# Side-chain swaps in a nanobody against a PqqA binding protein

The target is the PqqA binding protein from Acidocella.

Target sequence: MRVTGETVPRLRRGVRRQFDKARDTAVLMAPERVVVLDEIADAIVTACDGQRNIADIVALLAARYQAPVEEIDGDVREFLEGLAESALVTL

Starting nanobody, numbered sequentially along the chain: QVQLVESGGGLVQSGDSLRLSCTASGRSFTLSVLGWYRQAPGKRRELVADIKPGGSTNYADSVKGRFTISRDNTKDTVYLQMNSLKPEDTAVYYCNALYALRGEEYWGKGTQVTVSS

Backbone model:
């Protein structure tokens, strides 16, 4: 499946985001592992609400961090593709 | 080519202030964690301070209250204001940028800070 700006990402069944007080950081909880999220990764995952497409997520990050859309679009797509390859997100 | 270039180092007296600057080029560092590390002769490189994309800061205990990190994303520049310098602060100071989305980390070549008694 080709990933486009119109693609709507969502967390896979059994995967959830939560804040881990012991680590003082956000994590993705999956059935057999925990994945630590840095600030930008957490912002992307939090924006994956099953309604926003990738273009919407990129625009949200660009506005929040005052970053140029054209400079971050590819990186956000590649990050989400990596999560999908790790069975954490469906695209 | 991505480059980080430090400036502002030098020789100063105990109690003096210095401001280090590090300018990044070759890509936007707006979504990167930017930081300063230092290495004294015979010691391991250690984190001095970092600043996250959202502006949250972290400091080594040895510099809290004396050093302030800040960033200007419009100039792709990170600063380290160093006040109340001590001889123990003598080191080469390195700029660091971590762009976690791509797993990319960059280092400057370093700038010498020497604090005499």

All structures and all changes in binding described here are computed predictions, and none has been checked by measurement.

## CDR1 and CDR3 side chains

Trial 1 makes the swap L31H in CDR1, and the variant scores far below the starting design. The binder's L31 rests against target residues I40, Y65 and I72, a largely hydrophobic patch. With histidine there, no reliable binding pose emerges. A flat, polar ring is probably a poor substitute for leucine on this surface.

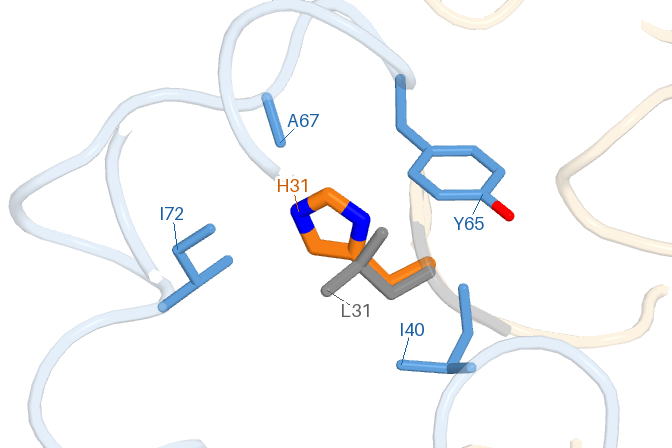
L31H laid onto the earlier design's pose near target I40, Y65, A67 and I72, with the old side chain gray, the new one orange and the target's residues blue. Here and below, any dashes link polar atoms that lie close in one sampled model; some don't hold up in repeat predictions, and the text doesn't count them.

Trial 2 changes the neighboring position with T30M and also scores far below the start. The binder's T30 lies against target Y65 and A67, whereas the methionine variant cannot be placed with confidence. One possible reason is that the site lacks room for a longer side chain.

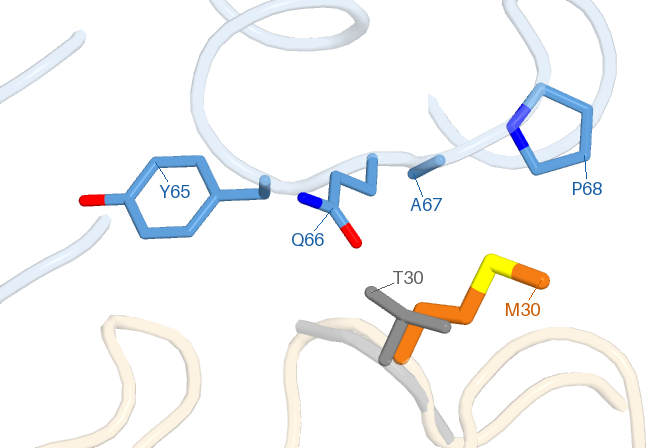
T30M beside target Y65, Q66, A67 and P68.

Trial 3, S28T+A100V+R102H, scores far below the start. In the original binder, S28 only grazes target E71 and A100 only grazes target D38, while R102 forms salt bridges with target D75 and E78. The variant has no dependable pose. Histidine is shorter than arginine and mostly uncharged, so it may serve those carboxylates poorly, but the effects of the swaps cannot be separated.

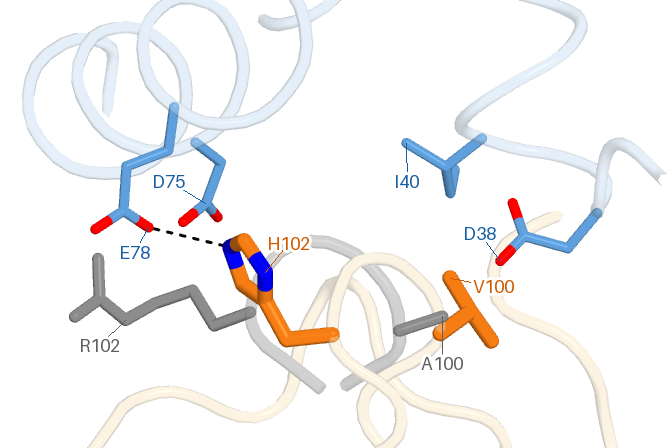
R102H and A100V with target D38, I40, D75 and E78.

## CDR3 and the surrounding loops

In trial 4, A100Q scores above the start and becomes the best design so far. Where alanine hardly reached the target, the binder's Q100 packs against target D38 and I40 and hydrogen-bonds to the backbone of target E39. Next door, binder L101 gains a backbone hydrogen bond to target D38 and packing against A41 and D75. Binder T30 gives up its packing on target Y65, and binder R102 its packing on target D75. Glutamine's reach and amide tip appear to seat CDR3 more firmly.

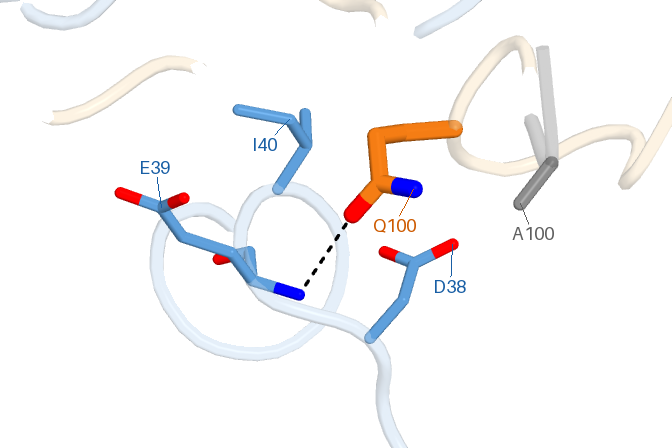
A100Q beside target D38, E39 and I40.

Trial 5 combines S28K+Y99R+L101F and scores far below the best design so far. At binder position 28, lysine still touches target E71 but lacks the backbone hydrogen bond that serine made to it. Binder R99 forms a salt bridge with target D75, where tyrosine packed and hydrogen-bonded. Binder F101 keeps target A41 and F79 and packs on D38, but loses leucine's contacts with I40, I44 and D75. The binder's Q100 also lets go of target E39 and I40. The rigid phenyl ring may be displacing CDR3, although this trial cannot single it out.

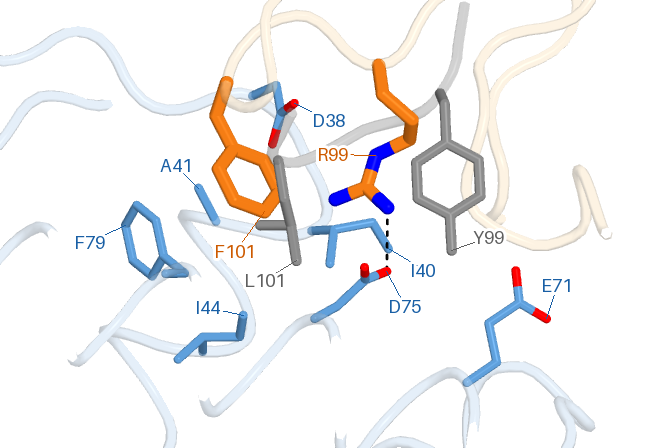
L101F and Y99R among target D38, I40, A41, I44, E71, D75 and F79.

With R27W+L31M+P53Q, trial 6 scores far below the best design so far. Binder R27 only brushes target E71, but L31 and P53, the latter in CDR2, both press on target I40 and Y65. The variant yields no trustworthy pose. Replacing both of these hydrophobic contacts with flexible side chains could loosen the fit, and the bulky tryptophan may contribute too.

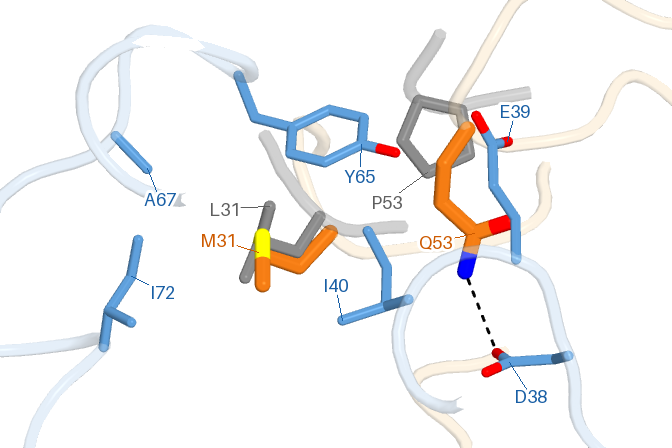
P53Q and L31M with target D38, E39, I40, Y65, A67 and I72.

## The edge of CDR2 and the middle of CDR3

Trial 7, S56G in CDR2, scores about level with the best design so far and is not kept. Neither serine nor glycine makes a lasting contact with the target. Binder S28 picks up packing on target P68, to no evident benefit.

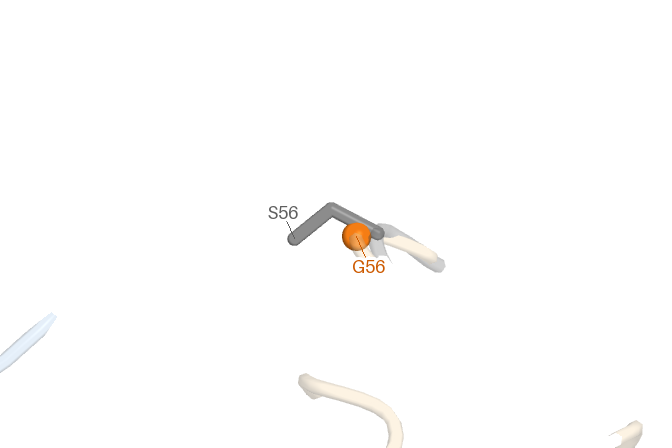
S56G, with no target residue close enough to be drawn.

Trial 8 tests L101A, which scores far below the best design so far. The binder's L101 lies among target I40, A41, I44, D75 and F79, and its backbone hydrogen-bonds to target D38. Alanine leaves the binder without a convincing pose. A methyl group presumably cannot fill this mostly hydrophobic pocket, which marks leucine as a likely anchor.

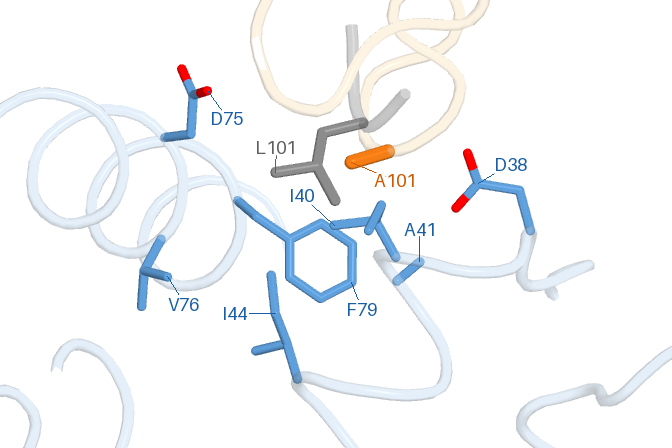
L101A among target D38, I40, A41, I44, D75, V76 and F79.

Y99R alone, in trial 9, scores above the best design so far and is carried forward with A100Q. The binder's tyrosine packed against target D75 and hydrogen-bonded to it; arginine makes a salt bridge instead. Binder S28 also gains packing on target P68. A positive charge seems well suited to this acidic helix. The same swap was part of trial 5, so that loss most likely came from S28K, L101F or the combination.

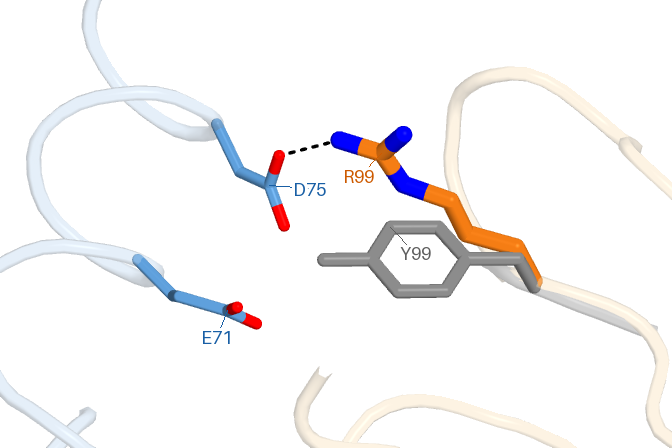
Y99R near target E71 and D75.

## The surface around target E39, I40 and Y65

Trial 10 makes the swap L31V, and the design scores far below the best design so far. Valine keeps the binder in touch with target I40 and Y65 but misses A67 and I72, which leucine reaches. In CDR3, Q100 loses target E39 and I40, and L101 loses target I44. A new salt bridge from binder R99 to target E71 does not compensate. Taken with L31H, this suggests that the patch needs leucine's length and shape as well as its hydrophobicity.

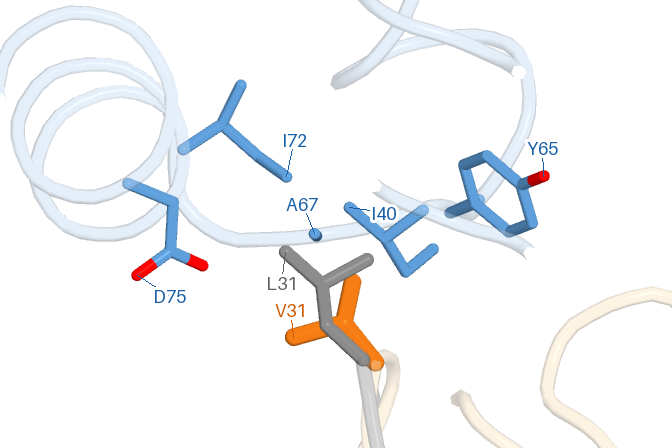
L31V with target I40, Y65, A67, I72 and D75.

In trial 11, G54Y in CDR2 scores below the best design so far. The binder keeps its backbone hydrogen bond to target E39, the new ring packs against target R64 and Y65, and binder R99 adds a salt bridge to target E71. These contacts do not explain the drop. The loop may favor a backbone shape that glycine adopts more easily.

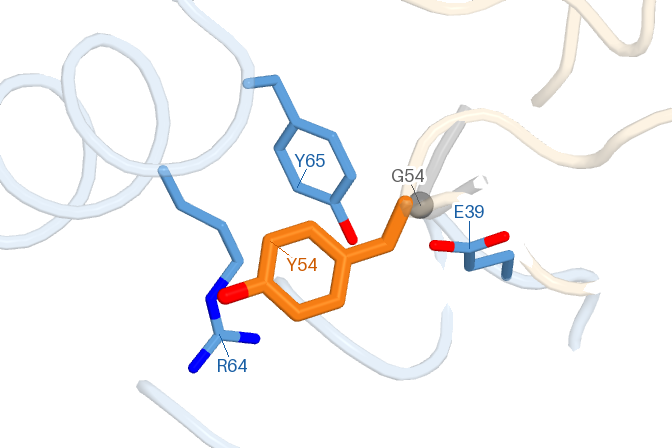
G54Y beside target E39, R64 and Y65.

Trial 12, V33I+G54S+R102K, also scores below the best design so far. Binder position 33 has no stable target contact as valine or isoleucine. Binder S54 keeps the backbone hydrogen bond to target E39 and adds one from its side chain, while K102 preserves arginine's salt bridge with target E78. Again the contacts offer no explanation. Losing glycine is a feature shared with trial 11, but it is not isolated here.

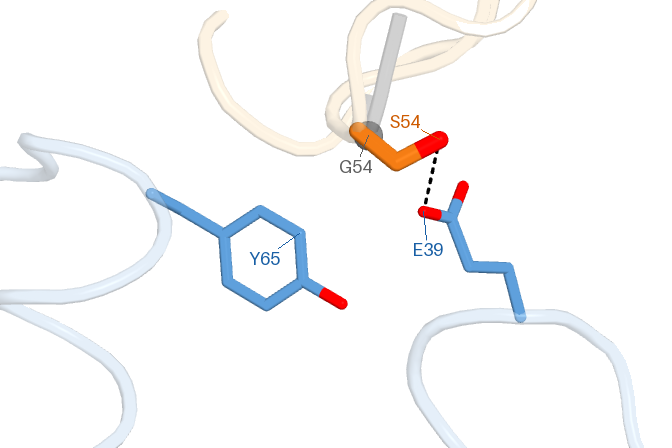
G54S beside target E39 and Y65.

For trial 13 the swaps are G54S+R99F+R102K, and the result scores far below the best design so far. Binder S54 and K102 behave as in trial 12. Binder F99, however, makes no steady contact where arginine paired with target D75. Binder L31 and Q100 both lose target I40, and Q100 loses its hydrogen bond to target E39. Because trial 12 shares the other swaps and falls less, removing the charge at position 99 is the likeliest cause of the larger drop.

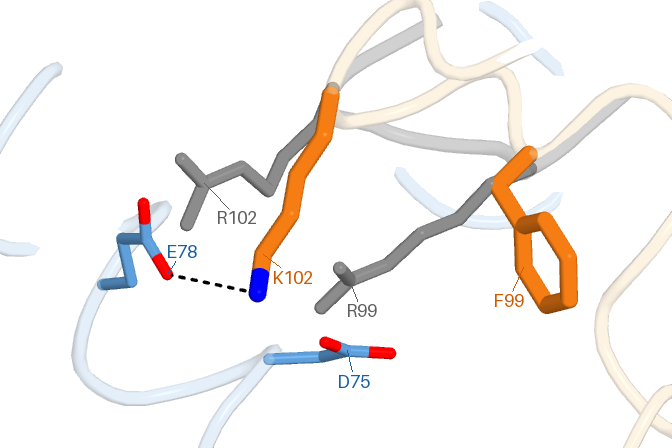
R102K and R99F near target D75 and E78.

## The target's acidic residues and the loops facing them

Q100R, in trial 14, scores below the best design so far. The binder's arginine still packs on target D38 but loses glutamine's contact with I40 and its hydrogen bond to the E39 backbone. Binder L31 also loses target I40, and L101 loses I44 and its backbone hydrogen bond to D38. Both L31 and R99 gain contacts with target E71, suggesting that the binder has shifted. Despite the nearby acids, this position appears to reward glutamine's fit more than a positive charge.

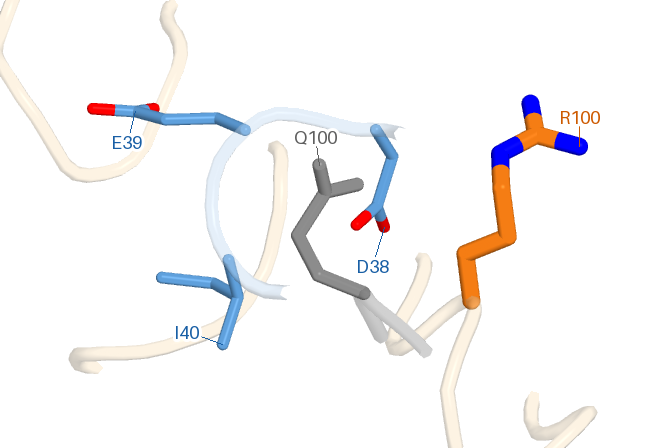
Q100R beside target D38, E39 and I40.

Trial 15 brings together T30G+S32M+R102K and scores above the best design so far, so all of these swaps are kept. Binder G30 only skims target Y65 and A67, where threonine packed on A67, and L31 loses A67 as well. Binder position 32 makes no steady target contact before or after, and K102 maintains the salt bridge with target E78. Meanwhile, binder R27 gains packing on target E71 and a salt bridge with D75. Glycine may let CDR1 settle differently, consistent with the poor result for bulky methionine at position 30, but no single swap can take the credit.

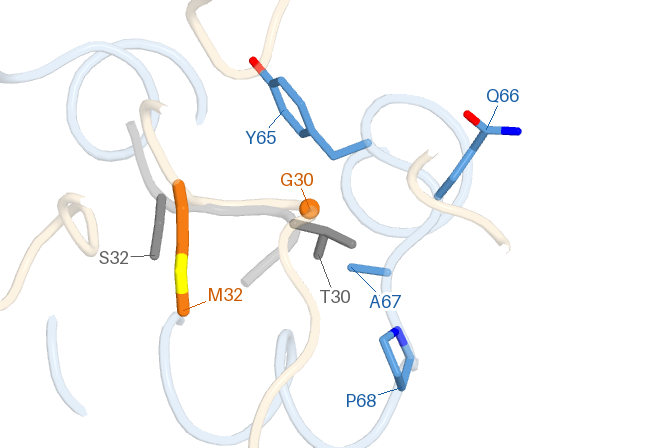
T30G and S32M with target Y65, Q66, A67 and P68.

Trial 16, K52R+R99H+K102R, scores below the best design so far and is not kept. Binder position 52 only grazes target E39 with either side chain. Binder H99 hydrogen-bonds to target D75 in place of arginine's salt bridge, while R102 pairs with both D75 and E78. Binder R27 loses its packing on target E71, and Q100 loses target E39 and I40. A charge at position 102 apparently cannot replace one at 99, though the combined swaps leave this uncertain.

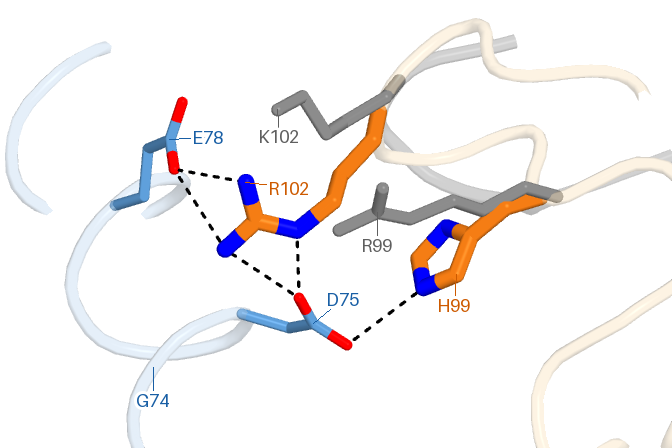
K102R and R99H near target G74, D75 and E78.

## The assembled interface

The best design overall comes from trial 15 and carries T30G+S32M+Y99R+A100Q+R102K. It scores far above the start, and its interface is predicted with confidence.

Final sequence: QVQLVESGGGLVQSGDSLRLSCTASGRSFGLMVLGWYRQAPGKRRELVADIKPGGSTNYADSVKGRFTISRDNTKDTVYLQMNSLKPEDTAVYYCNALRQLKGEEYWGKGTQVTVSS

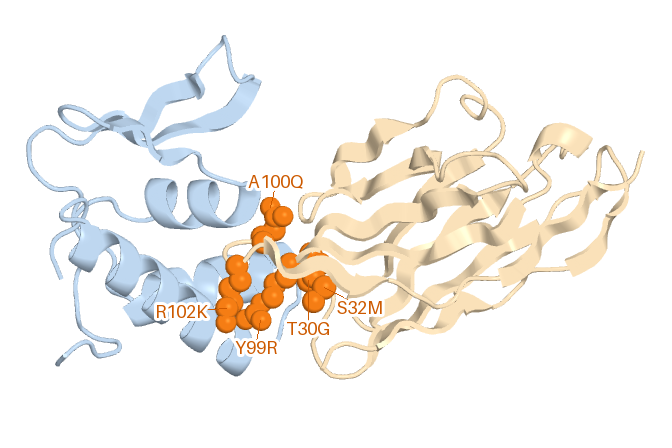
The whole final complex, with the target pale blue, the binder pale orange and the side chains that differ from the start as orange spheres.

The predictions favor a binder that covers the target's hydrophobic surface around I40 with closely fitting side chains. Binder L31 meets target I40, Y65 and I72, with P53 alongside on E39, I40 and Y65. Binder L101 fills the pocket lined by target I40, A41, I44 and F79. Every variant that replaces either leucine scores far lower.

Around this core, the predictions favor well-placed polar groups. Glutamine at binder position 100 reaches the backbone of target E39, and the backbones of binder G54 and L101 hydrogen-bond to target E39 and D38, respectively. The target's acidic helix suits positive side chains, most clearly binder R99 opposite D75. Binder K102 pairs with target E78, and binder R27 with target E71 and D75.

The same predictions argue against shortening the leucines, putting a long side chain at binder position 30, replacing G54 or removing the charge at 99. They also caution against adding charge or contacts for their own sake: Q100R and G54Y each create new interactions, yet both are predicted to bind less well.